Substitutions in a nanobody modelled against an archaeal methyltransferase

The nanobody covered a surface of an archaeal methylated-DNA--protein-cysteine methyltransferase made up of a proline-containing loop near the N terminus, the strand residues flanking it, and neighbouring helices and loops. All structures and outcomes described here were computed, and none was measured.

Target sequence: MASLRERLGSSMEVGIRAITTPLGRMIVAASEEGVCRLEWSGEPENESMVGRHHVKTAKEWVKAFFQKRKAPVPVLDIGSLTAFQRKVLGTLPEVAPFGEVISYGNLALAAGYENSSRAVGSVMAGNPWALLIPCHRVVRRDGALGNYSGCNGSETKAWLLKHEGRKLELDLRLAR

Starting nanobody sequence: EVQLVESGGGLVQAGGSLRLSCVASGITIEDDWLAWYRQPPGNERDWVATIFRDWTLDADSVKGRFTVSRDNAKNTLYLQMNSLEPEDTATYYCWDFEHDIWGQGTLVTVSS

Residues were numbered sequentially along each chain, without an antibody numbering scheme. The surface included target T20 to R25, a helix bearing K63, F66 and Q67, and another bearing E155, W159, K162 and H163. Every substitution was in the binder. Each mutant was made from, and compared with, the best design up to that point, called the parent sequence.

(1) D58Y replaced a CDR2 aspartate whose backbone formed a hydrogen bond to target N152. With D58Y in place, the binder was predicted to bind about as well as before, and the parent sequence was retained. Tyrosine kept the hydrogen bond, probably because a bond made by the main chain depends little on the side chain.

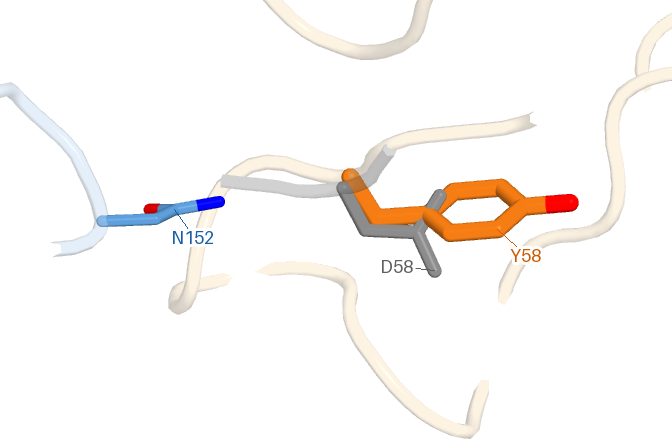
D58Y beside target N152, with the old side chain in gray, the new one in orange and target residues in blue. Throughout, dashed lines are the polar contacts of just the one model drawn; the text follows the consensus of the predictions, so the two can differ.

(2) T50D altered a CDR2 threonine that lay against target P22 and hydrogen-bonded to its backbone. According to the structural model, T50D greatly decreased binding, and it was discarded. No reliable complex was obtained. An ionized aspartate cannot donate a hydrogen bond as threonine does, and burying its charge beside proline was probably costly.

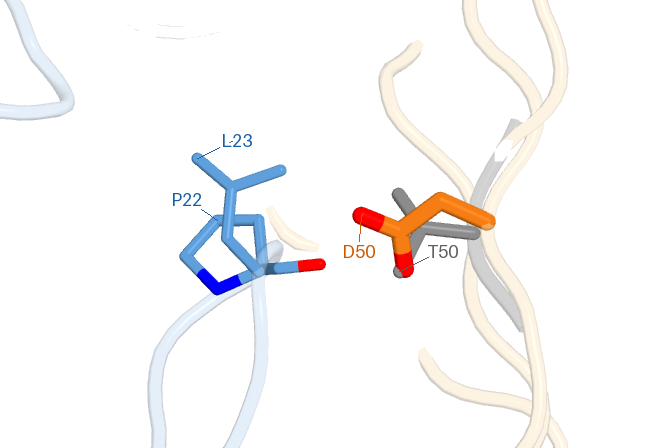
T50D with target P22 and L23.

(3) F97I exchanged a CDR3 phenylalanine that contacted target P22, K63, F66 and Q67. The prediction for F97I was much poorer binding, so the parent sequence stood. The mutant could not be placed on the target with confidence. Isoleucine is hydrophobic but shorter and branched, and may have been unable to span loop and helix as the flat ring did.

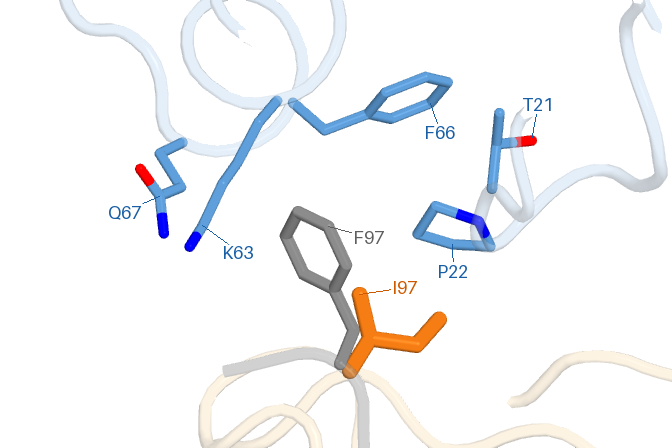
F97I, superimposed on the parent pose, with target T21, P22, K63, F66 and Q67.

(4) F52E changed a CDR2 phenylalanine that had no persistent contact with the target. The modelled interaction benefited, and this mutant became the parent sequence. E52 only grazed target W159, which did not explain the gain. A polar side chain may simply have suited the position better than a ring with no steady partner.

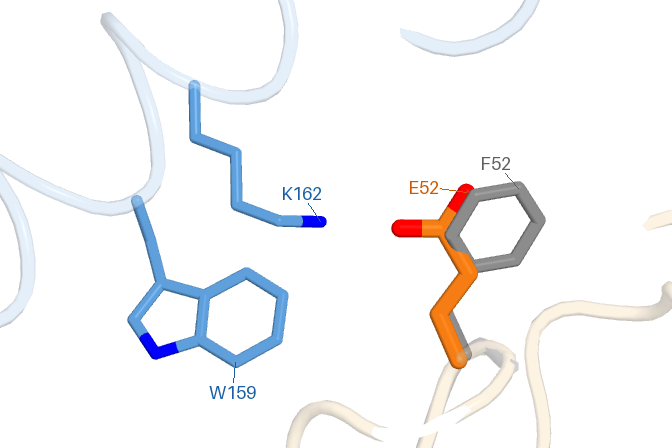
F52E near target W159 and K162.

(5) T50Y/D58Y replaced both the threonine bonded to target P22 and the aspartate bonded to target N152. Taken together, the substitutions were predicted to disfavor binding and were not kept. Y50 contacted target P22, L23 and W159 but lacked the hydrogen bond, Y58 had no steady partner, and binder W33 lost target L23. As D58Y alone had been neutral in an earlier parent, the bulky Y50 was the likelier cause.

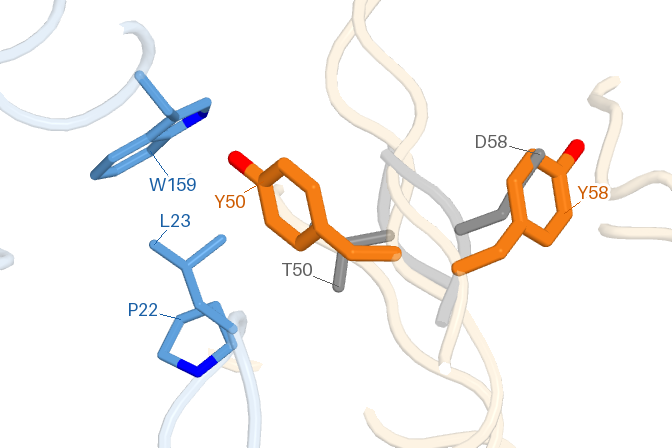
T50Y/D58Y with target P22, L23 and W159.

(6) T56Y/W95L changed a CDR2 threonine whose backbone bonded to target W159 and a CDR3 tryptophan that rested on target T20, T21 and P22. Predicted affinity was far lower than for the parent sequence, which was retained. Y56 reached target R176, whereas L95 only brushed T20. Binder F97 lost target Q67, and binder D100 gained a salt bridge to target K63. Reduced coverage of the loop was a plausible cause, although the substitutions were not separated.

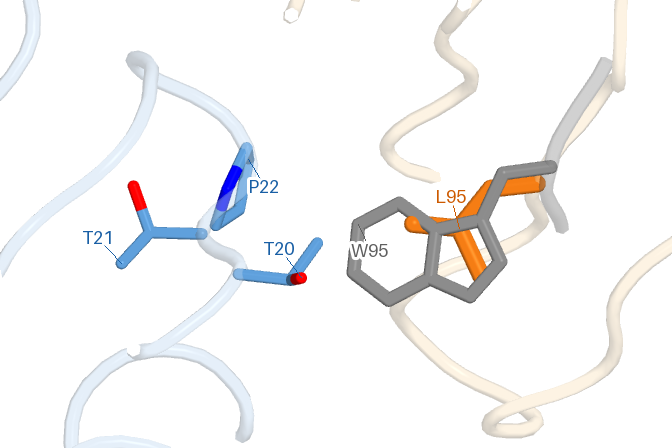
W95L with target T20, T21 and P22.

(7) W95T altered only the tryptophan covering target T20, T21 and P22. With threonine there, the binder was expected to bind far worse, and the mutant was dropped. T95 made no lasting contact, and binder F97 traded target F66 and Q67 for T21. New contacts from binder E44 to target P44 and binder D100 to target K63 did not compensate. The broad indole ring probably both covered the loop and helped position F97.

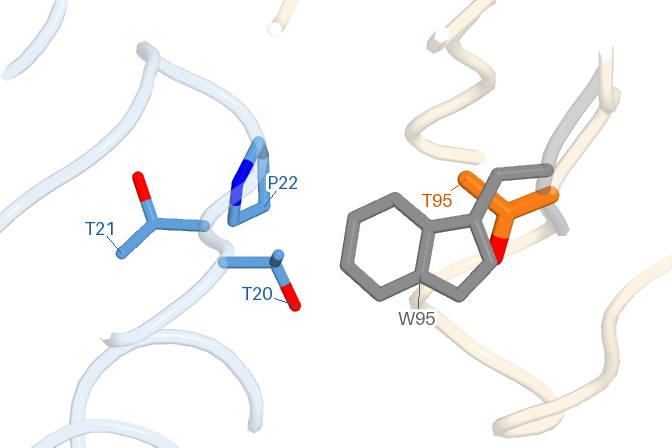
W95T with target T20, T21 and P22.

(8) T56W/L57F enlarged adjacent CDR2 residues, the threonine bonded to target W159 and a leucine touching target E155 and W159. In the model, the pair increased binding, and it was carried into the parent sequence. F57 lay against target L23 and W159, while W56 contacted R173 and bonded to the L174 backbone in the target's C-terminal tail. Binder I51 and D54 also engaged target A175, and binder W55 reached L172. The larger interface may have helped, but neither substitution could be credited alone.

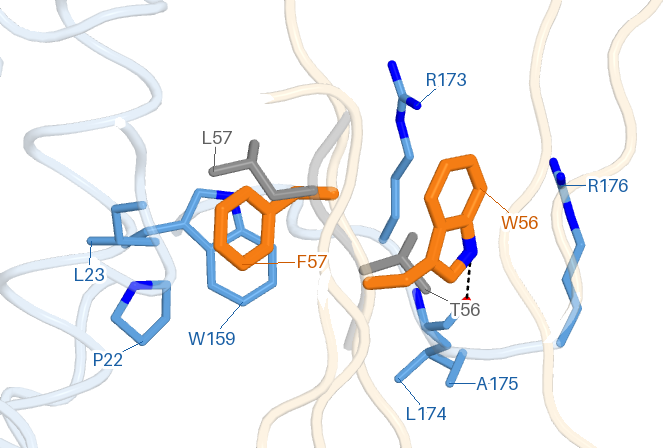
T56W/L57F with target P22, L23, W159 and R173 to R176.

(9) T50D was introduced into the updated parent sequence, where T50 still contacted target P22 and bonded to its backbone. The predicted result was much poorer binding, and the substitution was rejected. As in mutant 2, no dependable pose emerged, suggesting that the changes elsewhere in CDR2 could not offset a carboxylate at this site.

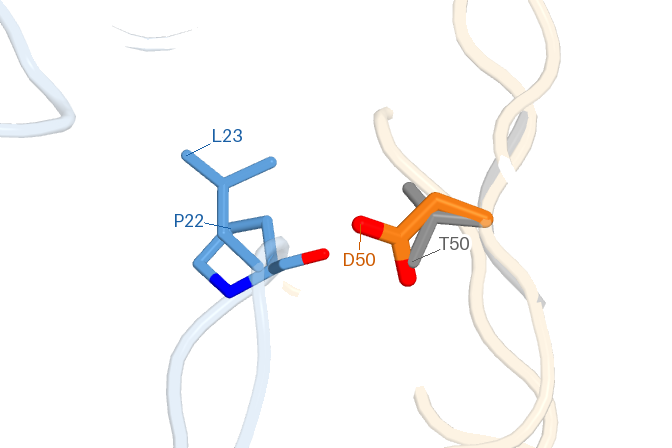
T50D, overlaid on the parent pose, with target P22 and L23.

(10) D54E/F97Y changed a CDR2 aspartate joined to target A175 by a backbone-to-backbone hydrogen bond, and the phenylalanine touching target P22, K63, F66 and Q67. The computed interaction suffered greatly, leaving the parent sequence in place. E54 kept its bond. Y97 retained P22 and F66 and bonded to the target K63 backbone but lost Q67, while binder D60 lost target N152. The added hydroxyl may have fitted poorly against the helix, although a contribution from D54E was not excluded.

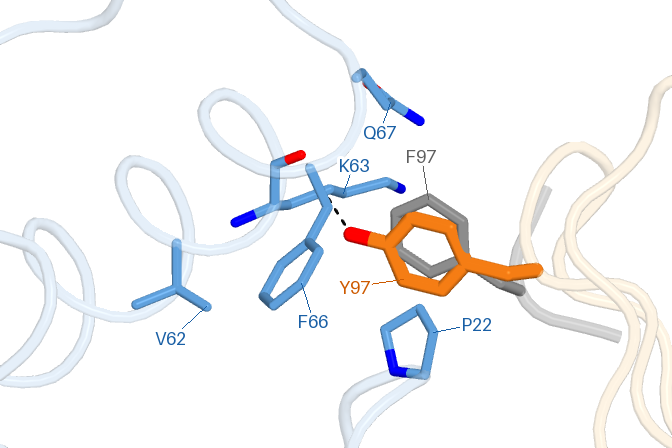
F97Y with target P22, V62, K63, F66 and Q67.

(11) W55I replaced a CDR2 tryptophan that contacted target W159, K162, L172 and L174. Taken on its own, W55I appeared in the model to disfavor binding, and it was not adopted. I55 touched only W159, binder I51, D54 and W56 lost contacts with the tail, and binder D58 approached the like-charged target E155. Isoleucine may have lacked the shape to reach along the helix to K162.

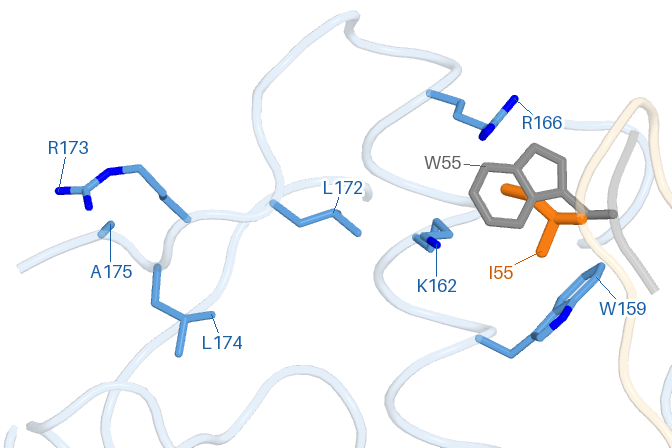
W55I with target W159, K162, R166 and L172 to A175.

(12) W56D exchanged the tryptophan that lay on target R173 and bonded to the L174 backbone. Predicted affinity was similar to that of the parent sequence, which remained unchanged. D56 had no stable partner, and the contacts of binder I51 and D54 with target A175, and of binder W55 with target L172, disappeared. The tail therefore seemed to contribute little, which weakened it as an explanation for mutants 8 and 11.

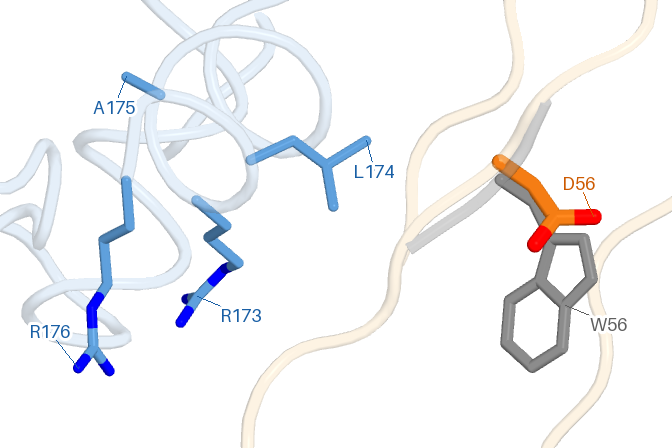
W56D with target R173, L174, A175 and R176.

(13) D54G/W95Q replaced the aspartate bonded to the target A175 backbone and the tryptophan over target T20, T21 and P22. With both in place, the binder was predicted to bind far worse, and the pair was discarded. No trustworthy pose was found. Loss of the indole would agree with mutant 7, but glycine could also have loosened CDR2.

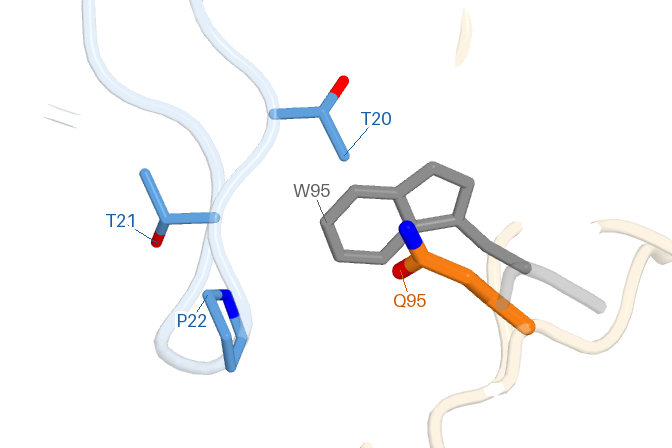
W95Q with target T20, T21 and P22.

(14) W33I changed a CDR1 tryptophan that, in this parent sequence, contacted only target P22. According to the model, W33I increased binding, and the mutant became the new parent. I33 kept P22, while binder E52 gained a salt bridge to target K68, a hydrogen bond to H163 and contact with W159. Binder D60 lost target N152. The smaller side chain probably left room for the glutamate to reach these partners.

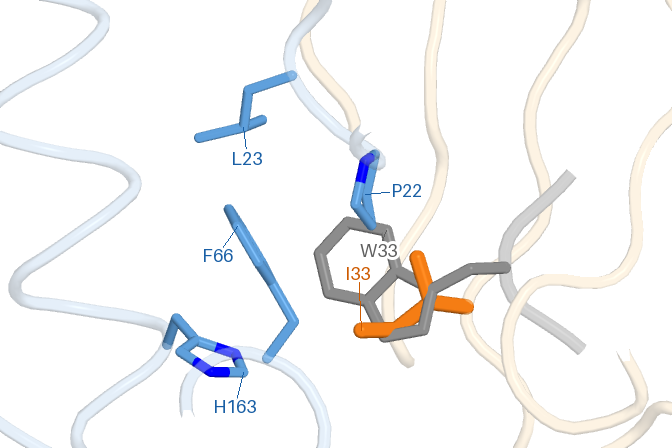
W33I with target P22, L23, F66 and H163.

(15) W56T/F57L restored the starting residues at both positions. W56 had engaged target R173, L174 and A175, and F57 had touched target L23, N152, E155, T156 and W159. The prediction was improved binding, and the pair was carried forward. L57 kept all of the phenylalanine's partners, T56 grazed W159, binder I33 gained W159, and binder T50 gained L23. Tail contacts were lost, including a salt bridge from binder D58 to target R173. The opposite exchange had helped in mutant 8, so the preference may have depended on I33, perhaps through closer packing around it.

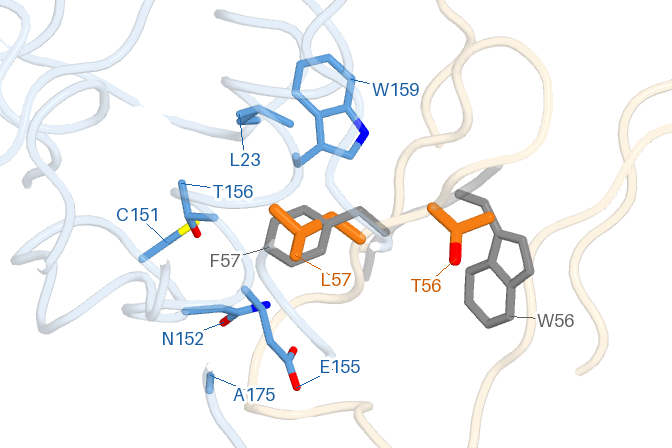
W56T/F57L with target L23, C151, N152, E155, T156, W159 and A175.

(16) W55L/D58H replaced the tryptophan on target W159 and K162 and the aspartate whose backbone bonded to target N152. The modelled interaction was essentially unaffected, and the parent sequence was kept. H58 preserved the bond, and L55 touched W159, K162 and H163. Binder I33 and E52 lost W159, and E52 no longer packed against H163. Unlike isoleucine in mutant 11, leucine retained K162, which may explain its tolerance, although the parent differed and D58H was also present.

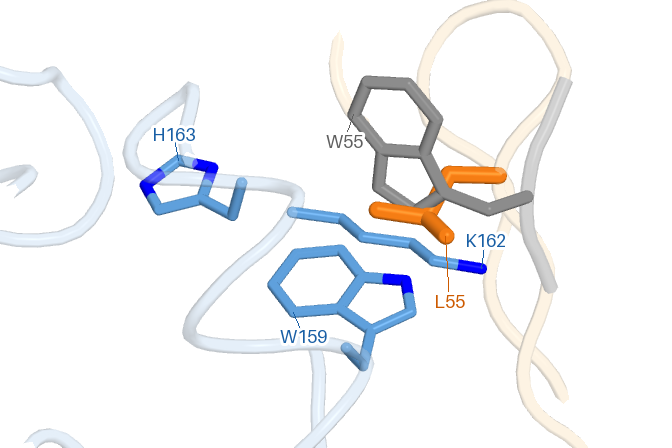
W55L with target W159, K162 and H163.

(17) T56L changed a threonine that made only marginal contact with target W159. On its own, T56L appeared neutral for predicted binding and was not carried forward. Leucine likewise just brushed W159, and binder D58 came close to the like-charged target E155. The side chain at position 56 probably had little to engage.

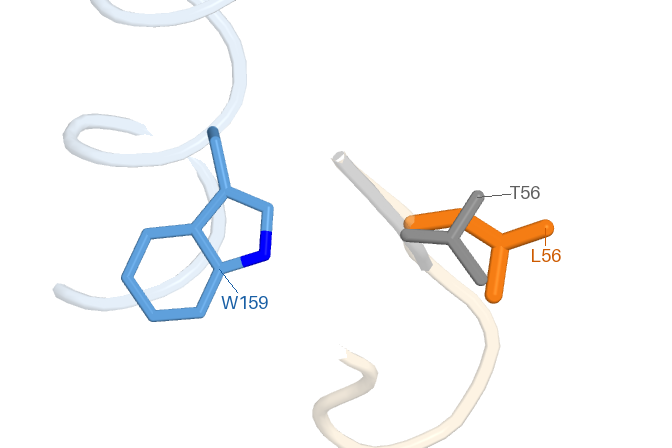
T56L beside target W159.

The best design overall was mutant 15, which differed from the starting sequence only by W33I/F52E. It was predicted to bind far better than the start, and its interface was modelled with confidence.

Final nanobody sequence: EVQLVESGGGLVQAGGSLRLSCVASGITIEDDILAWYRQPPGNERDWVATIERDWTLDADSVKGRFTVSRDNAKNTLYLQMNSLEPEDTATYYCWDFEHDIWGQGTLVTVSS

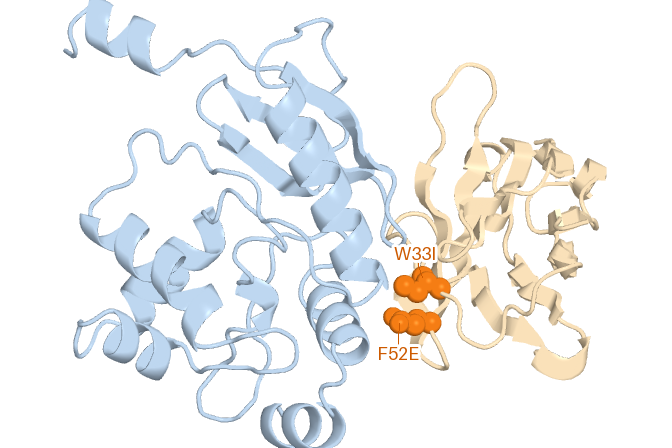
The whole final complex, with the target in pale blue, the binder in pale orange and side chains differing from the start as orange spheres.

The predictions favored close coverage of the target loop around P22. Binder W95 supplied a broad aromatic face over T20 to P22, F97 linked P22 to the helix carrying F66 and Q67, and T50 provided a small hydrogen-bond donor to the P22 backbone. Binder framework residues Y37, W47 and W102 also lay on this region, and binder E44 and K63 formed salt bridges with target R25 and E155, respectively, but none of these was varied.

Around these anchors, the models favored a compact hydrophobic residue at binder position 33, together with a glutamate at 52 able to reach target K68 and H163. The helix around target W159 was served by leucine at 57 and by a hydrophobic residue at 55 that reached K162. Positions 56 and 58 tolerated varied side chains. The predictions argued against a carboxylate or a bulky ring at 50, smaller residues at 95, isoleucine at 55 or 97 and possibly tyrosine at 97, and gave little reason to pursue the target's C-terminal tail.